The binder in this tutorial covers a mostly helical surface on a bacterial protein, the type I restriction modification DNA specificity domain-containing protein. Nonpolar and aromatic side chains line this surface, with charged ones among them. Nothing here comes from a binding experiment: every structure and every effect is predicted.

Target sequence: MSWADRNLGELCSLITDGKHGDCKNEEGSGFFFISCKDVKDGRLNYDNARQIVRTDFAETHRRTDLKPGDVLLTNSGTIGRLAIAPDDDKTERTTFQKSVAVLKPIRELITPHFLYYKLAAENTRLINSAGGAAQKNLLLGELRRFSIRIPPIAMQCSITSTLSAYDDLIENNRRRIQLLEQGARLLYKEWL

Starting binder sequence: MDELFKAALKLVLNDPDDPDSEERYENLHEAASKTDDPEEIRFVLKALRAAGLDDVAERLAKRL

Modelled complex:
Amino acid sequence: MSWADRNLGELCSLITDGKHGDCKNEEGSGFFFISCKDVKDGRLNYDNARQIVRTDFAETHRRTDLKPGDVLLTNSGTIGRLAIAPDDDKTERTTFQKSVAVLKPIRELITPHFLYYKLAAENTRLINSAGGAAQKNLLLGELRRFSIRIPPIAMQCSITSTLSAYDDLIENNRRRIQLLEQGARLLYKEWL
Amino acid sequence: MDELFKAALKLVLNDPDDPDSEERYENLHEAASKTDDPEEIRFVLKALRAAGLDDVAERLAKRL
């Protein structure tokens, strides 16, 4: 089984960032605007994500075109947070701030989950590649040139199926804990 | 957050012929030695075998 060095630019059909500038809020619009705070532990957190007017969404979405399996990476502010765009209805109504980059894996070369896990494992090296004395940025050109070693697709799938099963277990446990805490808070309020 | 999971990722997601592979193994062993949860150990051994590292999984299991 042969591992090879490849640049992210070779492994992705597109690497780009989100909106340079701000968008107009419209609560309840169904068009989401993700920033660094919404990217954590492989997931996009929509609970407190901004919702924006359709025209501002459409402007950026034409370029970012978020699809299930795209990998998101925070490239400024808190550098190195990662997520995989989920296979659900919100994904096609999601765009993001310039502090978030999207990496679109070429599936014949690298699977979405392997790209995610590999960048998570390389997180320190990725963060250390960020430039800027006053404010650290991981420039898109630096990201495209970032080299990783990858195995054949079959090995990628074998490794990631085990890793993702573990992550799913942890997320399910986290959700159960949140529901129990919410229920306890409601009972507490009833008594006081 | 989970140091054992991070150590496992660093080992299974890198080329086993990489010169740093022995260091990654020792880091994994150290993290695994600090956990009492047999389910976490079972996961690590499964991840090693999924990466084609059956002899590494056996080596780790013997040291725990």

Each design is made from the working design, the best so far, and compared with it. Replacements are always in the binder. Trp3 and all residues numbered above 100 belong to the target.

## Design 1

Problem: If we introduce tryptophan in place of Phe5 and aspartate in place of Asn14, should we expect the binder to improve?

Solution: No, expect a decline. In the binder's first helix, Phe5 rests against the target's Tyr166 and Asp167; the larger tryptophan trades Asp167 for Leu163. In the following loop, Asp14 turns a hydrogen bond with Lys118 into a salt bridge, but sits near the target's Glu122, where repulsion may cancel the benefit. The starting binder remains the working design.

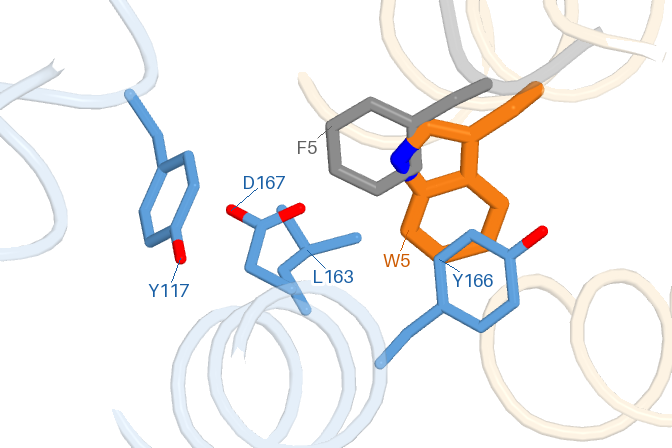
Tryptophan in place of Phe5 near the target's Leu163, Tyr166 and Asp167, with the old side chain gray, the new one orange and target residues blue. The close-ups each come from a single predicted structure, whose polar contacts are dashed; the text counts only contacts that most of the models share.

## Design 2

Problem: Evaluate the effect of serine in place of Leu9 and threonine in place of Asn14 on predicted affinity.

Solution: Predicted affinity increases. Ser9 keeps leucine's contact with the target's Leu163, while Thr14 gives up the hydrogen bond to Lys118 and only grazes it and Trp3. The gains lie elsewhere: the binder's Phe5 reaches Leu163, Leu13 reaches Ile159, and Arg24 pairs with Glu122. A smaller residue at position 9 may let the helix settle closer, though neither replacement is tested alone. This becomes the working design.

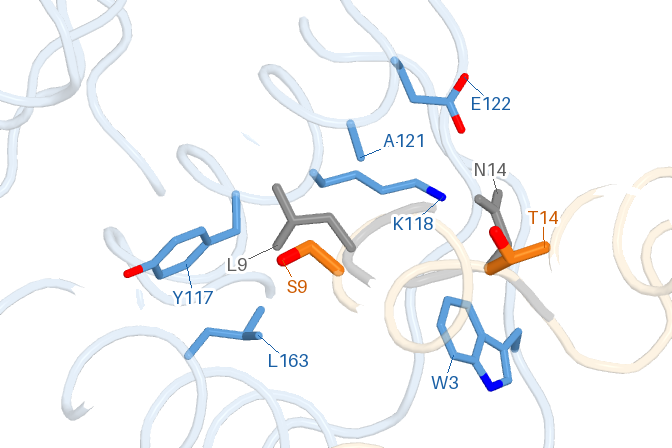
Serine in place of Leu9 and threonine in place of Asn14, with the target's Trp3, Lys118 and Leu163.

## Design 3

Problem: Would asparagine in place of Asp2 and tyrosine in place of Phe43 hurt the binder's grip?

Solution: No, binding is predicted to hold steady. Near the binder's N-terminus, Asn2 hydrogen-bonds to the target's Tyr166, where aspartate has no lasting contact. In the third helix, Tyr43 keeps Tyr166 but exchanges Thr162 for Ala165 and Leu169. The first helix loses some packing, perhaps offsetting these gains. Neither replacement is kept here.

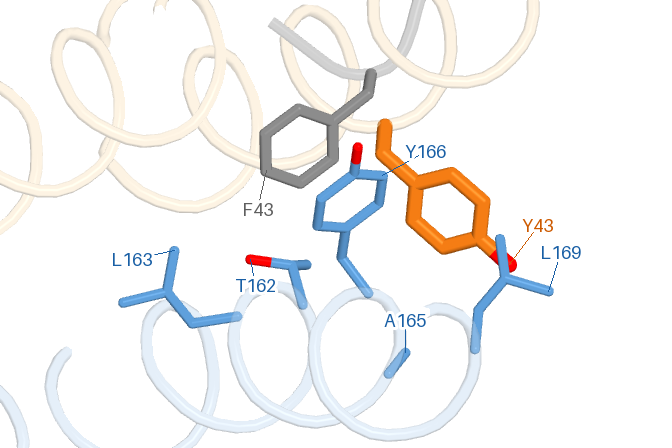
Tyrosine in place of Phe43, with the target's Thr162, Ala165, Tyr166 and Leu169.

## Design 4

Problem: With aspartate in place of Leu13, threonine in place of Phe43 and glutamine in place of Ala50, should we expect improvement?

Solution: No, expect a steep decline. The binder cannot be placed reliably, so only the old contacts guide us. Leu13 nestles among the target's Phe114, Tyr117, Ile159 and Leu163, where burying a charge is probably costly. Threonine also removes the ring lying against Tyr166, and glutamine adds bulk beside Ser158. The working design stands.

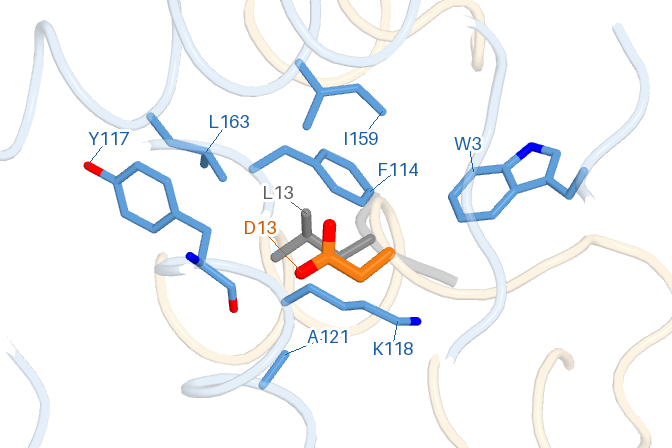
Aspartate in place of Leu13, laid onto the earlier design's pose, with the target's Phe114, Tyr117, Ile159 and Leu163.

## Design 5

Problem: Evaluate how asparagine in place of Asp2, tyrosine in place of Arg24 and tyrosine in place of Phe43 affect predicted affinity.

Solution: Predicted affinity increases. Only Tyr24, in the second helix, distinguishes this from Design 3, so it appears to make the difference. Yet it forfeits arginine's salt bridge with the target's Glu122 and makes no lasting contact itself, so its effect is presumably indirect. The binder's Phe5 gains Tyr117 and Ile170, Asn2 touches Ile170, and Lys10 hydrogen-bonds to the backbone of Ala121. Tyr43 again spans Ala165, Tyr166 and Leu169. All three replacements enter the working design.

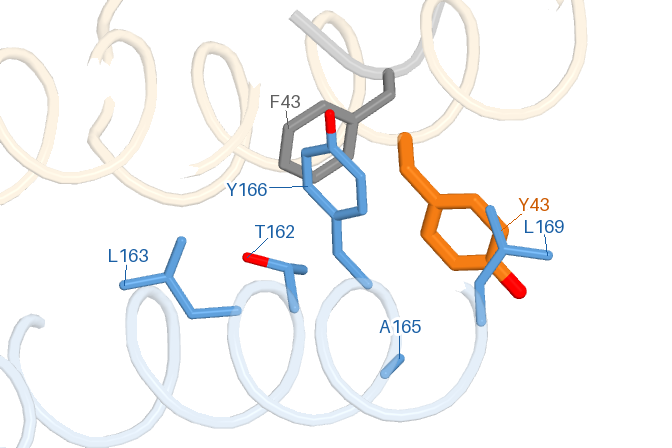
Tyrosine in place of Phe43, beside the target's Ala165, Tyr166 and Leu169.

## Design 6

Problem: Would methionine in place of Phe5, tyrosine in place of Leu13 and leucine in place of Lys46 loosen the binder's hold?

Solution: Yes, predicted binding weakens greatly. Phe5 lies against the target's Tyr117, Leu163, Tyr166, Asp167 and Ile170; flexible methionine retains only Tyr166. Tyr13 keeps leucine's contacts and adds Thr160, though its bulk may strain the fit. Leu46, like lysine, just brushes Thr162. Losing the ring at position 5 is a plausible cause, and nothing is kept.

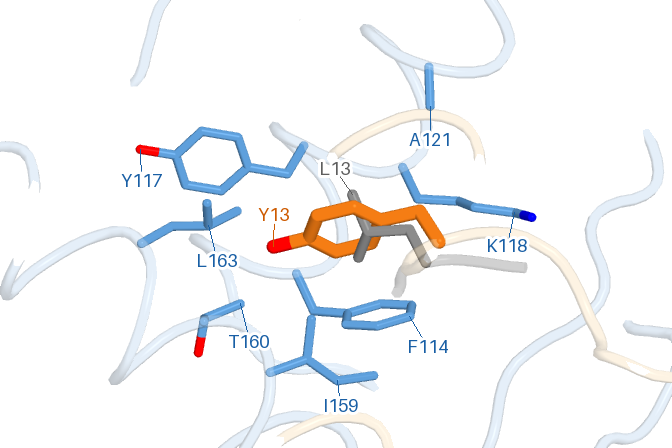
Tyrosine in place of Leu13, with the target's Phe114, Tyr117, Ile159, Thr160 and Leu163.

## Design 7

Problem: If we put proline in place of Asn2, leucine in place of Phe5 and asparagine in place of Gly52, should the binder improve?

Solution: No, expect a decline. Pro2 loses the target's Ile170, and Leu5 only skims Asp167 and Ile170, suggesting that a branched side chain cannot cover what the flat ring does. Asn52, in a loop, makes a new contact with Met155, apparently too little to compensate. The working design is unchanged.

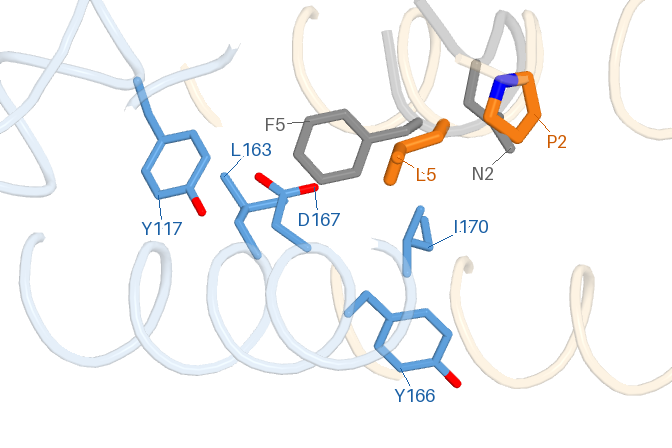
Leucine in place of Phe5 and proline in place of Asn2, with the target's Tyr166, Asp167 and Ile170.

## Design 8

Problem: Evaluate the predicted effect on affinity of histidine in place of Lys46, leucine in place of Ala50 and proline in place of Ala51.

Solution: Predicted affinity falls sharply. All three sit in the third helix. His46 loses a marginal contact with the target's Thr162. Leu50 touches Ser158 and Ile159 but lacks alanine's backbone hydrogen bond to Ser158, and Pro51 leaves Ile159. Proline has no backbone amide hydrogen and may distort this helix end. We keep the working design.

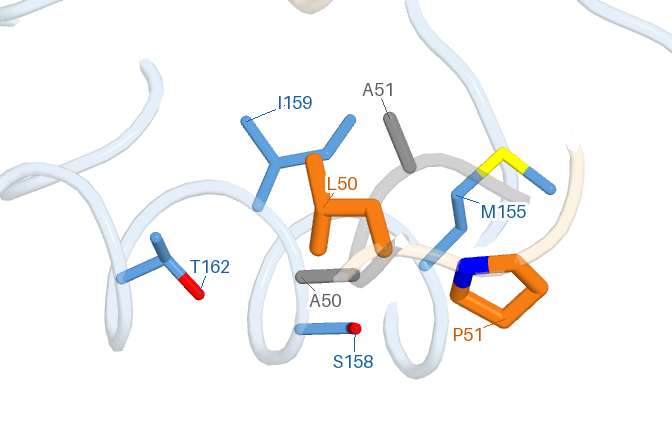
Leucine in place of Ala50 and proline in place of Ala51, with the target's Ser158, Ile159 and Thr162.

## Design 9

Problem: Would methionine in place of Leu13, leucine in place of Asp15 and glutamine in place of Glu39 hurt binding?

Solution: Yes, binding is expected to weaken. Met13 gains the target's Ala121 but leaves Ile159 and Leu163, as does the binder's Val12. Leu15 still touches Trp3 and Arg149 but cannot form aspartate's salt bridge, although the binder's Asp17 now pairs with Arg149. Gln39 preserves the Leu169 contact. Poorer nonpolar packing may explain the decline, and none of these is retained.

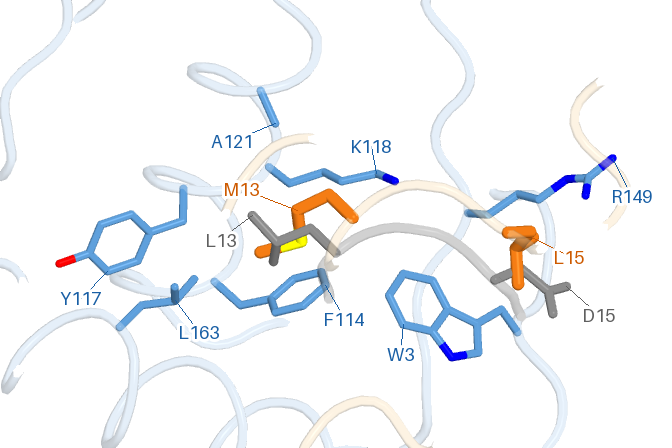
Methionine in place of Leu13 and leucine in place of Asp15, with the target's Trp3, Ala121, Arg149 and Leu163.

## Design 10

Problem: Should we expect improvement from methionine in place of Pro16, phenylalanine in place of Glu39 and methionine in place of Gly52?

Solution: No, expect a large decline. Met16 loses proline's contact with the target's Trp3, and Phe39 leaves Leu169 to graze Tyr166. Met52 reaches Met155, but the binder's Phe5 slips from Tyr117 and Asp167. Proline and glycine often shape loops, so replacing them may disturb the fit. The working design stays.

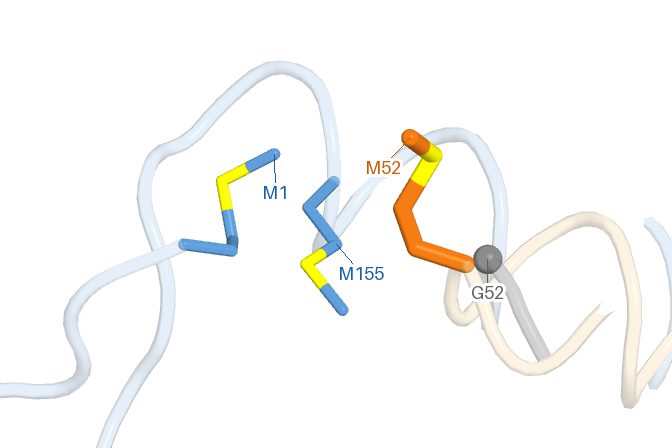
Methionine in place of Gly52, with the target's Met1 and Met155.

## Design 11

Problem: Evaluate phenylalanine in place of both Thr14 and Pro16 for its effect on predicted affinity.

Solution: Predicted affinity decreases. Phe14 lies against the target's Ala121 and Glu122, while the binder's Lys10 loses its salt bridge to Glu122, possibly crowded out. Phe16 fails to keep proline's contact with Trp3, as methionine also does in Design 10. Both replacements are dropped.

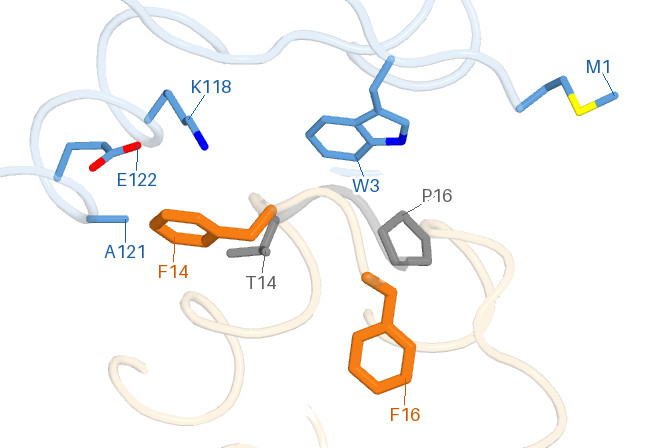
Phenylalanine in place of Thr14 and Pro16, with the target's Trp3, Ala121 and Glu122.

## Design 12

Problem: Would isoleucine in place of Leu4, tyrosine in place of Asp15 and methionine in place of Ala50 weaken the binder's grip?

Solution: Yes, predicted binding weakens severely, and no dependable pose emerges. Leu4 only brushes the target's Tyr166, so suspicion falls more on the others. Tyrosine lacks the charge that pairs Asp15 with Arg149, and methionine may not fit where alanine sits against Ser158 and Thr162. The working design remains.

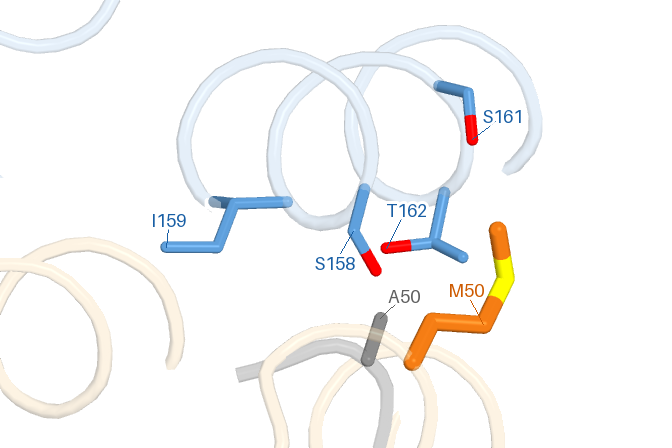
Methionine in place of Ala50, laid onto the earlier design's pose, with the target's Ser158, Ile159 and Thr162.

## Design 13

Problem: If we introduce valine in place of Ala8 and arginine in place of Lys46, should the binder improve?

Solution: No, expect no meaningful change. Val8, in the first helix, reaches the target's Tyr166, which alanine does not, but the binder's Ala50 loses its packing against Ser158. Arg46 preserves lysine's charge and its faint contact with Thr162. The small changes may balance, and neither replacement is adopted.

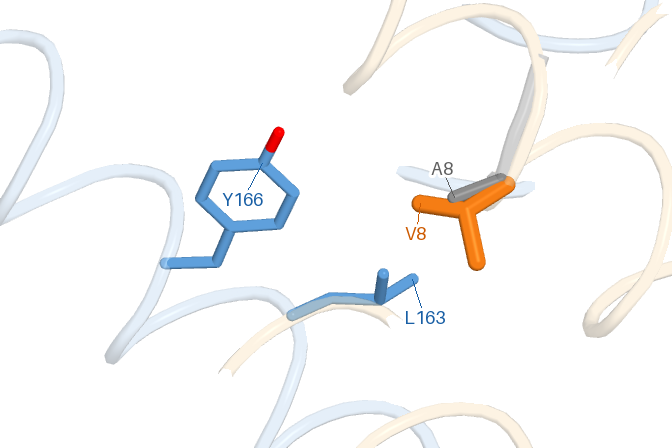
Valine in place of Ala8, with the target's Leu163 and Tyr166.

## Design 14

Problem: Evaluate how glycine in place of Thr14 and isoleucine in place of Leu45 change predicted affinity.

Solution: Predicted affinity drops steeply. Local contacts do not explain it: position 14 still skims the target's Trp3 and Lys118, and position 45 stays off the interface. Elsewhere, the binder's Lys10, Glu40 and Ala50 lose polar bonds to Glu122, Tyr166 and Ser158, respectively. Glycine may loosen the loop, or isoleucine may upset the third helix. The working design is retained.

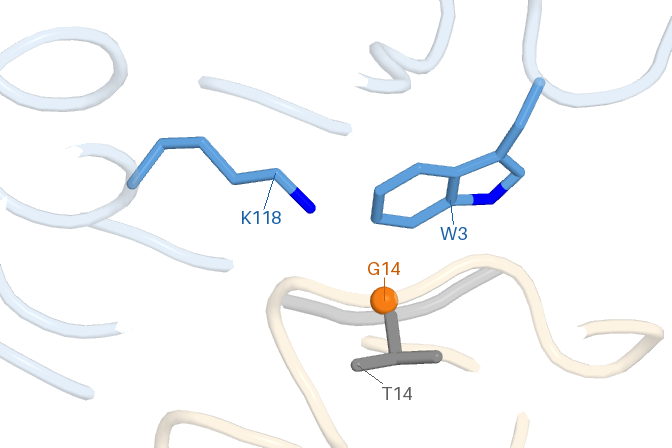
Glycine in place of Thr14, with the target's Trp3 and Lys118.

## Design 15

Problem: Would tryptophan in place of Phe5 and arginine in place of Ser9 hurt the binder's hold?

Solution: Yes, binding is predicted to weaken. Trp5 hydrogen-bonds to the target's Asp167 but loses Tyr117 and Ile170. Arg9 adds Tyr117 and a salt bridge with Asp167, while the binder's Lys10 parts from Glu122. Two large neighbors may push the helix out of position despite their new polar bonds. Neither is carried forward.

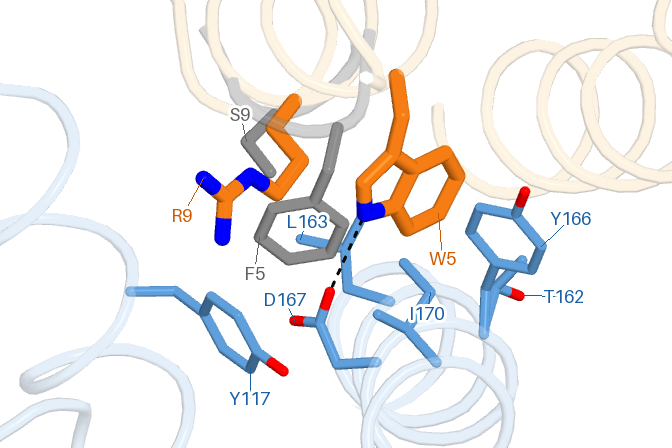
Tryptophan in place of Phe5 and arginine in place of Ser9, with the target's Tyr117, Leu163, Asp167 and Ile170.

## Design 16

Problem: With serine in place of Glu39, histidine in place of Tyr43 and leucine in place of Lys46, should we expect improvement?

Solution: No, expect little change. Ser39 still meets the target's Leu169, His43 covers Ala165, Tyr166 and Leu169 as tyrosine does, and Leu46 still grazes Thr162. A different ring seems sufficient at position 43, and Leu46 looks an unlikely culprit in Design 6. The working design stands.

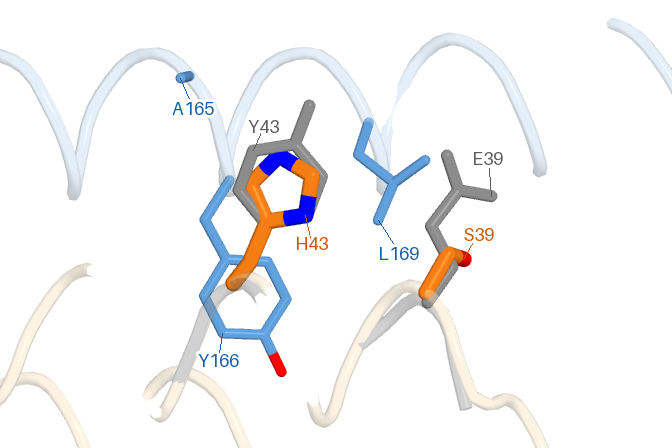
Histidine in place of Tyr43 and serine in place of Glu39, with the target's Ala165, Tyr166 and Leu169.

## Design 17

Problem: Evaluate the effect of glycine in place of Thr14 and alanine in place of Tyr43 on predicted affinity.

Solution: Predicted affinity decreases greatly. Ala43 keeps the target's Tyr166 but cannot reach Ala165 or Leu169. Gly14 retains threonine's faint contacts with Trp3 and Lys118, yet it also appears in Design 14's steep decline, so the missing ring cannot be assigned all the blame. Neither replacement is kept.

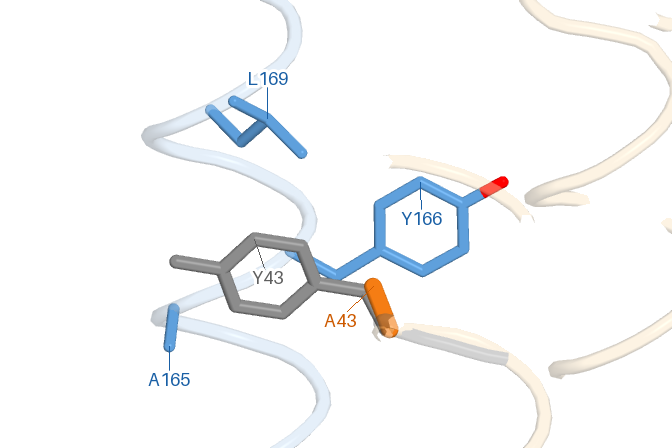
Alanine in place of Tyr43, with the target's Ala165, Tyr166 and Leu169.

## What the predictions favor

The best overall is Design 5, which carries Asn2, Ser9, Thr14, Tyr24 and Tyr43. It is predicted to bind far better than the starting binder, with a confidently modelled interface.

Final binder sequence: MNELFKAASKLVLTDPDDPDSEEYYENLHEAASKTDDPEEIRYVLKALRAAGLDDVAERLAKRL

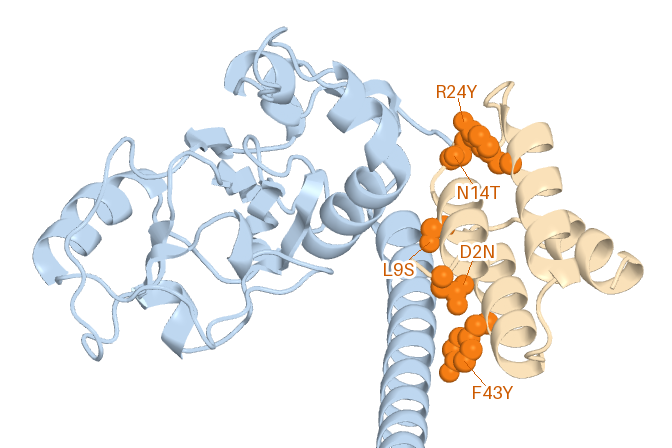
The whole final complex, with the target pale blue, the binder pale orange and side chains that differ from the start as orange spheres.

Because replacements come in groups, these preferences are inferences. The predictions favor a binder whose first helix lays phenylalanine at position 5 against the target's Tyr117, Leu163, Tyr166 and Ile170, and leucine at 13 against Phe114, Ile159 and Leu163. Small serine suits position 9, with Lys10 reaching Glu122. In the loop, they favor threonine at 14, aspartate at 15 for Arg149 and proline at 16 for Trp3. Position 24 does better with tyrosine than arginine, for reasons the contacts leave unclear.

The third helix does best with a ring at 43 over the target's Tyr166 and Leu169, and alanines at 50 and 51 beside Ser158 and Ile159. Position 46 appears tolerant, and 39 accepts serine. The predictions argue against exchanging Phe5 or Leu13, above all for a buried charge at 13, and against glycine at 14, bulk at 50 or proline at 51. They also warn against chasing a new contact at the expense of packing already in place.